# Recognizing a Mixed Polar and Aromatic Site on a Collimonas Phage Protein

The target, a phage protein from Collimonas, offers a site where tyrosine and histidine rings lie among charged and polar side chains on strands, loops and helices. A partner must cover those rings while repaying polar groups for the water they lose. The starting design, a 93-residue minibinder, approaches mainly with its second and third helices.

Target sequence: MADCEYVRQHYGVPACIGRRVVVYGKPAIISADRGHYIGITYDADRPGVIRNAHPTSEVEYLDMGTVRPMTRGQRRYLHWLEVADCFPDWKFGDWVKSSYAREADHA

Starting binder: SKKMSLKELKEVISKIFKENPDPDLVQDVIDTKQQALNIKDPEDRANWVIRSAKYAAEDVKNPKAKKLALKLAKILTRLKAQGVSFDKVLKAQ

Here is the predicted structure of the unmutated complex.
């Protein structure tokens, strides 16, 4: 359960999951509690990409927003990465076209 | 030695950039350095560099890139334990 409590207490900034920010001039949203730091998803990133950012290094804190949910394709890709060692000559596209990806969706 | 550990750091950073096995890892290395330069407290700066490298190693999925990211995190941890200034560490990158 993530709430960025350490960051708020230690750095005195209004960090929480769902907080919109601008980091080095790029708009983002806090999407994860990274303990001592914030996990952010840039607006230009696909949903579910989380990057580590220092809470006071060129960060502007804005109003609240909504963290975009991962797409089905992204969830399938992450599942692929869990099993990719079993298919050393395959790429993600090979796995998606196979029955294995369809089986994973019903599990 | 401190000199050997700094040499190893330069080599692993060079491999990350030259081989570019994972563009997200490359960008994480760039962003970590950029942000570290704006952290005034030396202990906070060193911890930021080390802990960010550990998060990157956990997040990287590509096996070749993950091996490099784990090596980077290990070298950075060793450099701090050896008492090397992270100003010097950042310059070596």

Every structure and binding outcome here is computed, and none comes from measurement. Each variant edits the binder and is compared with the current lead, the best design so far, which is initially the starting design.

## Asparagine 38 to arginine, lysine 61 to glutamate

The binder's Asn38, on helix 2, hydrogen-bonds to target Tyr24, and its loop residue Lys61 rests against target Leu81. With arginine and glutamate in their places, the variant ranks far worse. No reliable complex emerges, so the lost hydrogen bond and the reversed charge both remain suspects.

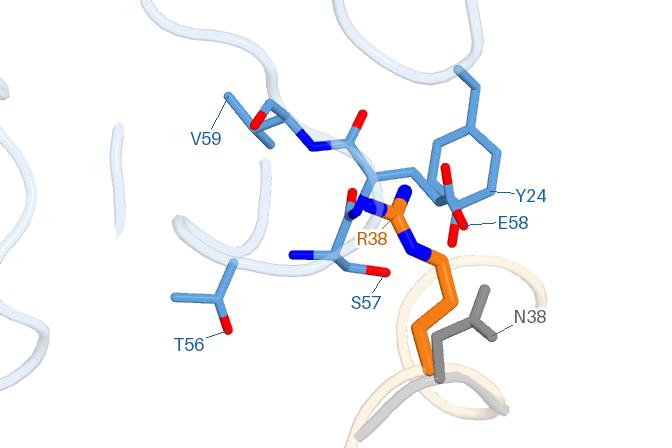
Asparagine 38 to arginine, overlaid on the lead's pose near target Tyr24 and Ser57, with the old side chain gray, the new one orange and target residues blue. In every panel, a dashed line is a polar contact in that particular model; the discussion ignores those that don't recur across predictions.

## Tryptophan 48 to leucine

Trp48, on the binder's helix 3, lies against target Tyr37, Asn52, Ala53 and His54, and its backbone hydrogen-bonds to Tyr37. Leucine here reduces predicted binding sharply and leaves the pose uncertain. Leucine is hydrophobic too, so the likely deficit is the flat aromatic face.

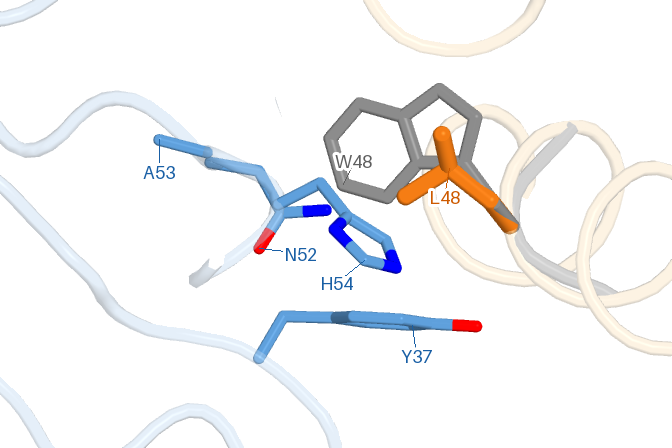
Tryptophan 48 to leucine, overlaid on the lead's pose by target Tyr37, Asn52, Ala53 and His54.

## Isoleucine 39 to glutamate, asparagine 47 to arginine

The binder's loop residue Ile39 leans on target His54, while its Asn47 on helix 3 only grazes target Tyr37. Predicted affinity falls steeply when both become charged. The complex is poorly defined; replacing a nonpolar contact with a water-seeking carboxylate may be costly, but the arginine could also be responsible.

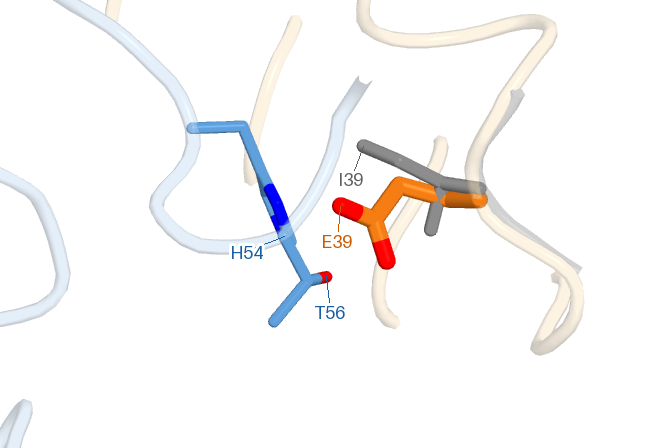
Isoleucine 39 to glutamate, overlaid on the lead's pose near target His54 and Thr56.

## Serine 52 to isoleucine

From helix 3, the binder's Ser52 hydrogen-bonds to target Asn52. The isoleucine variant ranks worse, with no dependable binding geometry. A branched side chain probably crowds this spot, and it cannot replace the hydrogen bond.

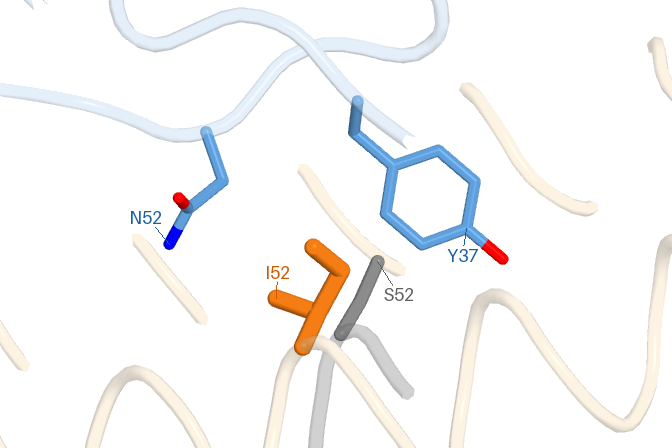
Serine 52 to isoleucine, with target Tyr37 and Asn52.

## Glutamine 35 to leucine, aspartate 59 to leucine

The binder's Gln35, on helix 2, contacts target Tyr24 and Ser57, hydrogen-bonds to the backbone of target His54, and bonds to Ser57 through its own backbone. Binder Asp59, on helix 3, forms a salt bridge with target Arg34. Two leucines leave predicted binding greatly reduced and the docking unresolved. Neither can sustain the polar side-chain bond it replaces, though their separate costs are unknown.

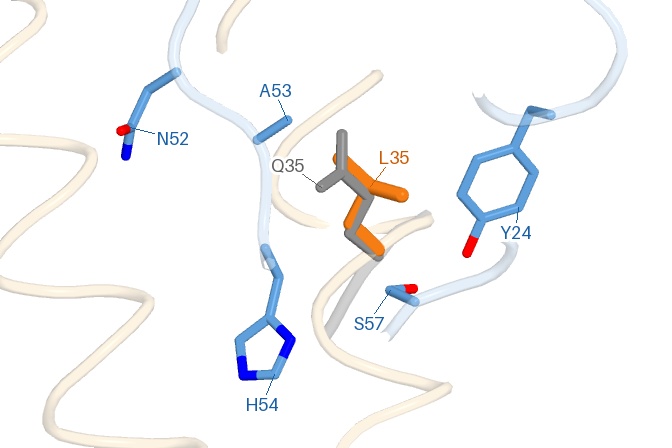
Glutamine 35 to leucine, overlaid on the lead's pose by target Tyr24, His54 and Ser57.

## Serine 52 to glycine, tyrosine 55 to arginine

Both edits fall on helix 3, where binder Ser52 bonds to target Asn52 and binder Tyr55 covers target Arg34 and Asn52, hydrogen-bonding to the Arg34 backbone. Predicted binding is essentially unchanged, and the current lead stays.

Glycine scarcely reaches target Asn52. The new arginine lies along target Arg34 despite their like charges, and binder Asp44 gains packing against target Tyr11. Both original hydrogen bonds appear dispensable, which points to bulk as isoleucine's problem at position 52.

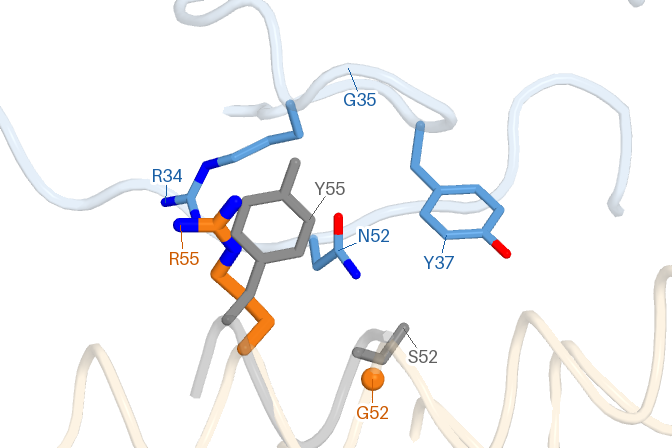
Serine 52 to glycine and tyrosine 55 to arginine, with target Arg34, Tyr37 and Asn52.

## Asparagine 38 to leucine, tryptophan 48 to arginine

These edits replace the binder's Asn38, bonded to target Tyr24, and its Trp48, set against target Tyr37 and His54. The pair ranks far worse and yields no trustworthy pose. Losing the ring could suffice, given the earlier result at position 48, so this says little about Asn38.

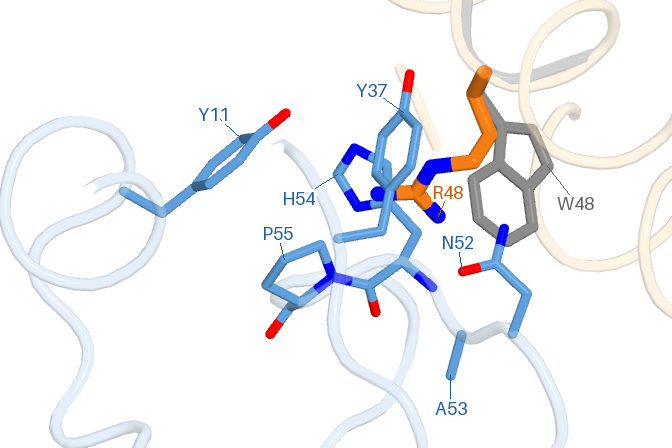
Tryptophan 48 to arginine, overlaid on the lead's pose by target Tyr37, Asn52 and His54.

## Aspartate 44 to leucine, aspartate 59 to tyrosine

On helix 3, binder Asp44 hydrogen-bonds to target Tyr11 and His54, and binder Asp59 pairs with target Arg34. Exchanging them for leucine and tyrosine lowers predicted affinity. The binder's placement becomes doubtful, plausibly because one or both carboxylates help orient the helix.

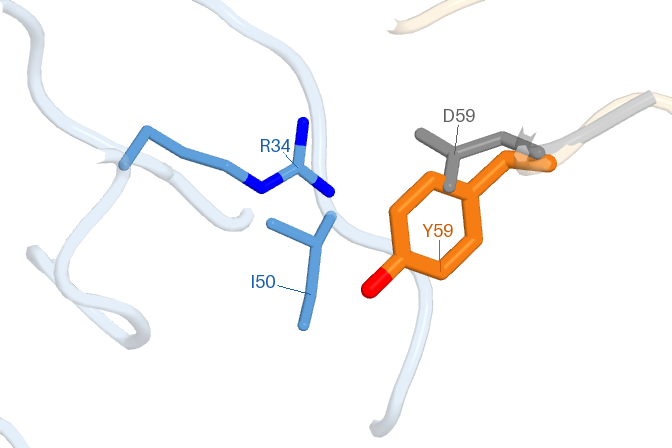
Aspartate 59 to tyrosine, overlaid on the lead's pose near target Arg34 and Ile50.

## Tyrosine 55 to phenylalanine

This edit removes only the hydroxyl of binder Tyr55, its link to the backbone of target Arg34. The variant ranks about level and is not kept. The ring still covers target Arg34 and Asn52, while binder Lys61 gains a salt bridge to target Glu82. Surface contact seems to matter more here than the hydrogen bond.

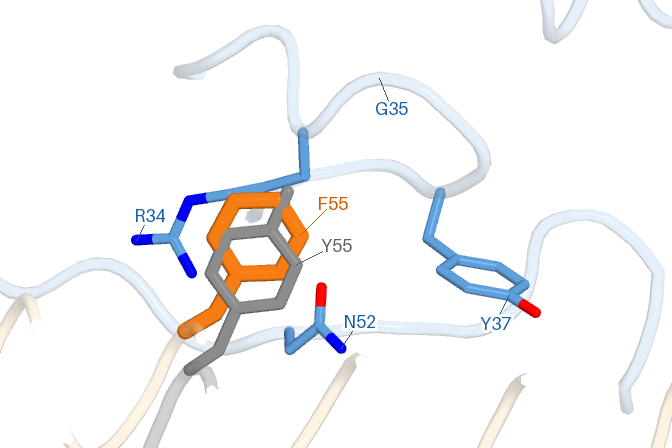
Tyrosine 55 to phenylalanine, with target Arg34, Gly35 and Asn52.

## Glutamine 34 to arginine

The binder's Gln34, on helix 2, sits against target Tyr24. With arginine, predicted affinity holds roughly steady, and the current lead remains. The contact survives, probably because either long, flexible side chain can lie along the ring.

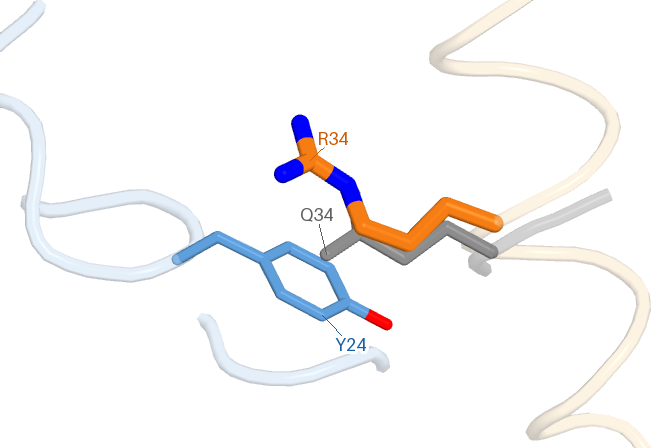
Glutamine 34 to arginine, beside target Tyr24.

## Glutamine 35 to asparagine, tryptophan 48 to threonine

Binder Gln35 reaches target Tyr24, Ser57 and the His54 backbone, while binder Trp48 spans target Tyr37 and His54. Shortening them to asparagine and threonine brings a large drop in predicted binding. No convincing arrangement is found. A shorter amide may miss its partner, but the absent ring is an adequate explanation too.

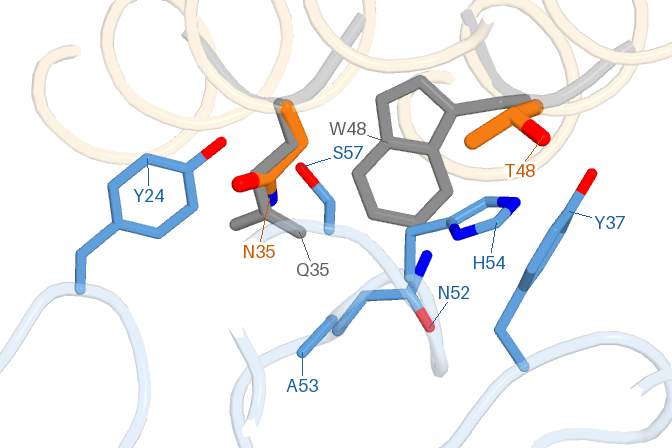
Glutamine 35 to asparagine and tryptophan 48 to threonine, overlaid on the lead's pose by target Tyr24, Tyr37 and His54.

## Glutamine 34 to phenylalanine, isoleucine 39 to lysine

Phenylalanine replaces binder Gln34 beside target Tyr24, and lysine replaces binder Ile39 beside target His54. This variant ranks far worse, without a settled pose. A charge at position 39 is again a plausible cause, although the rigid ring at 34 may also fit badly.

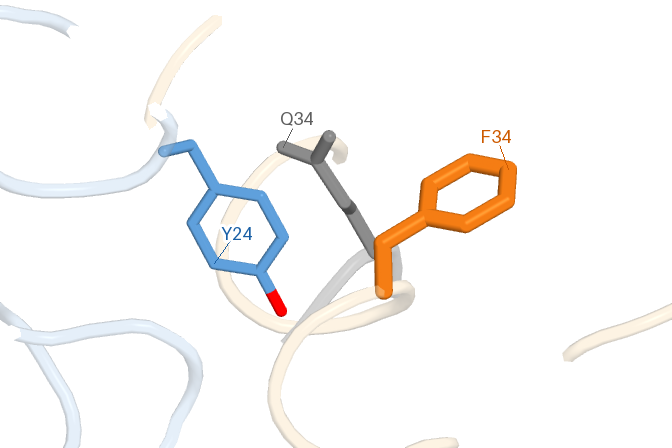
Glutamine 34 to phenylalanine, overlaid on the lead's pose beside target Tyr24.

## Leucine 70 to lysine, lysine 88 to valine

Neither Leu70, on the binder's helix 4, nor Lys88, on its helix 5, makes lasting contact with the target. With lysine and valine respectively, predicted binding is improved, and both edits enter the current lead.

The new residues also stay clear of the target, though binder Asp44 gains packing against target Tyr11. The contacts do not explain the improvement. An effect on the binder's own fold is possible, and neither edit can be credited alone.

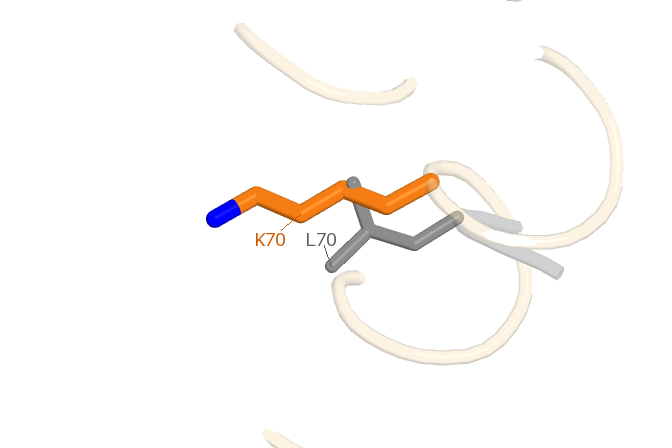
Leucine 70 to lysine, with no target residue close enough to draw.

## Serine 52 to lysine

In the current lead, binder Ser52 only brushes target Asn52. Lysine makes predicted affinity fall a long way, and the complex cannot be placed with confidence. Together with the isoleucine and glycine variants, this suggests room for only a small side chain.

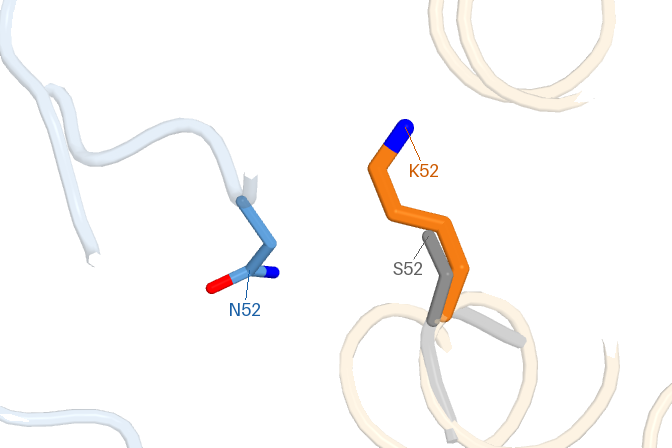
Serine 52 to lysine, beside target Asn52.

## Glutamine 34 to isoleucine, isoleucine 39 to histidine

Binder Gln34 now both touches target Tyr24 and hydrogen-bonds to it through its own backbone; binder Ile39 still meets target His54. The isoleucine and histidine combination ranks far worse, its pose undetermined. Every replacement of Ile39 has been more polar and has fared badly, but each came with a second edit, here a branched residue that may disturb helix 2.

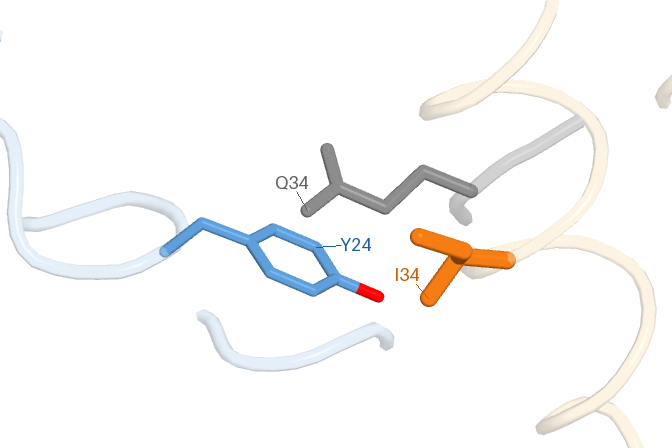
Glutamine 34 to isoleucine, overlaid on the lead's pose beside target Tyr24.

## Aspartate 24 to asparagine

Binder Asp24, on helix 2, forms a salt bridge with target Arg51. Asparagine keeps the shape and removes the charge, and predicted binding is reduced.

A neutral hydrogen bond remains, and binder Asp28 takes up a salt bridge to the same arginine. However, the backbone bonds from binder Gln34 and Gln35 to target Tyr24 and Ser57 disappear, as does binder Asp44's packing against target Tyr11. The charge at 24 probably helps hold the helix in register.

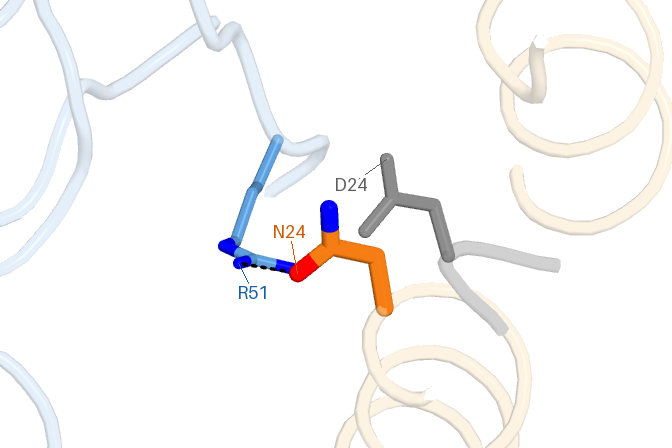
Aspartate 24 to asparagine, beside target Arg51.

## Arginine 51 to glutamine, lysine 61 to glutamate

The binder's Arg51, on helix 3, lies against target His36 and Tyr37. Its Lys61 touches target Leu81 and now pairs with target Glu82. Substituting glutamine and glutamate causes a steep fall in predicted affinity.

Glutamine retains only the Tyr37 contact, and glutamate turns to target Arg46 and Tyr77. Binder Asp28 pairs with target Arg51, but binder Asp44 loses target Tyr11 and binder Gln34 loses its backbone bond. Repulsion from target Glu82 may shift the binder, consistent with the earlier glutamate at 61, though neither variant isolates that edit.

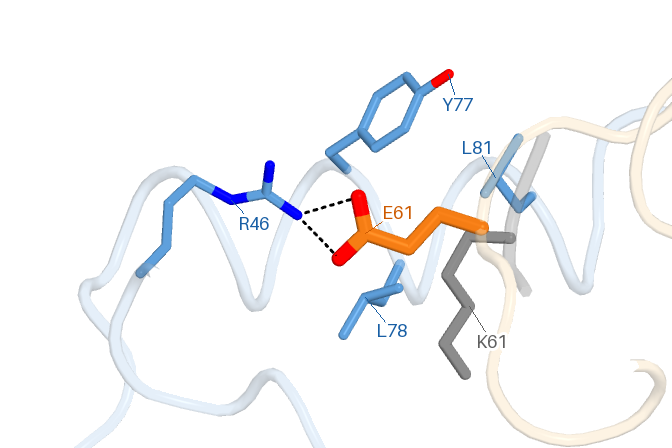
Lysine 61 to glutamate, with the old binder overlaid on the new pose near target Arg46, Tyr77 and Leu81.

## Glutamine 35 to isoleucine

This edit changes binder Gln35 alone, at its meeting point with target Tyr24, His54 and Ser57. The result ranks worse. Isoleucine keeps only the Tyr24 contact. Binder Ser52 moves closer to target Asn52, but binder Gln34 loses its backbone bond and binder Asp44 its packing against target Tyr11 and His54. As the leucine and asparagine variants hinted, this position seems to need both reach and an amide.

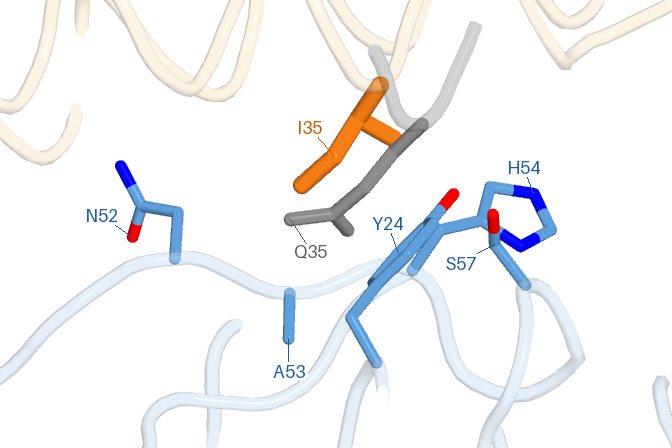
Glutamine 35 to isoleucine, with target Tyr24, His54 and Ser57.

## Tryptophan 48 to phenylalanine

Phenylalanine puts a single ring where binder Trp48 contacts target Tyr37, Asn52, Ala53 and His54. Predicted affinity rises markedly, and the variant becomes the current lead.

Phe48 gives up target Asn52 but keeps the other contacts and the backbone bond to Tyr37. Binder Asp24 adds a salt bridge to target Arg46 and a backbone bond to target Arg51, which also pairs with binder Asp28. Binder Asp44 loses target Tyr11 and its packing against His54. The smaller ring may let the helices seat better while preserving the aromatic face that leucine, arginine and threonine lack.

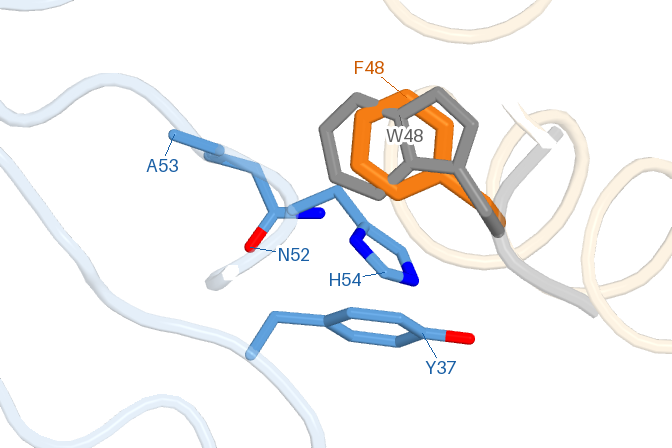
Tryptophan 48 to phenylalanine, with target Tyr37, Asn52, Ala53 and His54.

## The resulting design

The best design carries leucine 70 to lysine, lysine 88 to valine and tryptophan 48 to phenylalanine. It ranks far better than the start, with a confidently predicted interface.

Final binder: SKKMSLKELKEVISKIFKENPDPDLVQDVIDTKQQALNIKDPEDRANFVIRSAKYAAEDVKNPKAKKLAKKLAKILTRLKAQGVSFDVVLKAQ

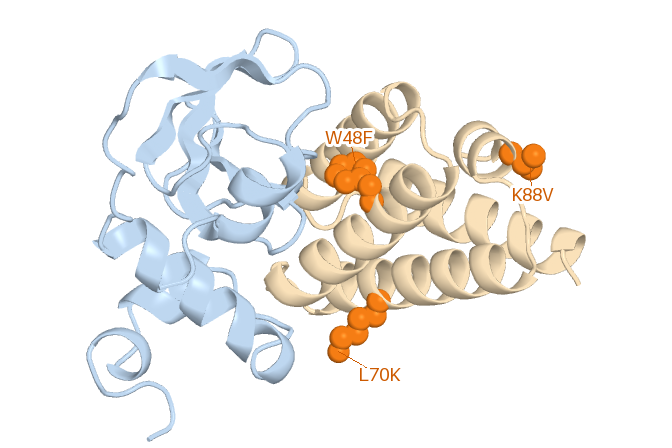
The final complex, with the target pale blue, the binder pale orange and the side chains that differ from the start as orange spheres.

## What this target wants from a binder

The predictions favor an aromatic ring at binder position 48 against target Tyr37, Ala53 and His54, with phenylalanine preferred to tryptophan. They also favor glutamine at 35 to reach the target's His54 backbone, a negative charge at 24 facing target Arg51 and Arg46, and a small residue at 52. There is more latitude at binder position 55, which accepts phenylalanine or, alongside glycine at 52, arginine. Position 34 also accepts arginine.

Paired edits give weaker support for keeping the binder's nonpolar Ile39 and its Asp44 at target His54, its Asn38 at target Tyr24, its Arg51 at target Tyr37, its Asp59 at target Arg34 and its Lys61 near target Glu82.

The modelled results argue against removing the ring at 48, adding bulk at 52, neutralizing 24 or trading the amide at 35 for a hydrocarbon. New salt bridges alone are a poor guide, since they appear in variants that rank worse as well as better.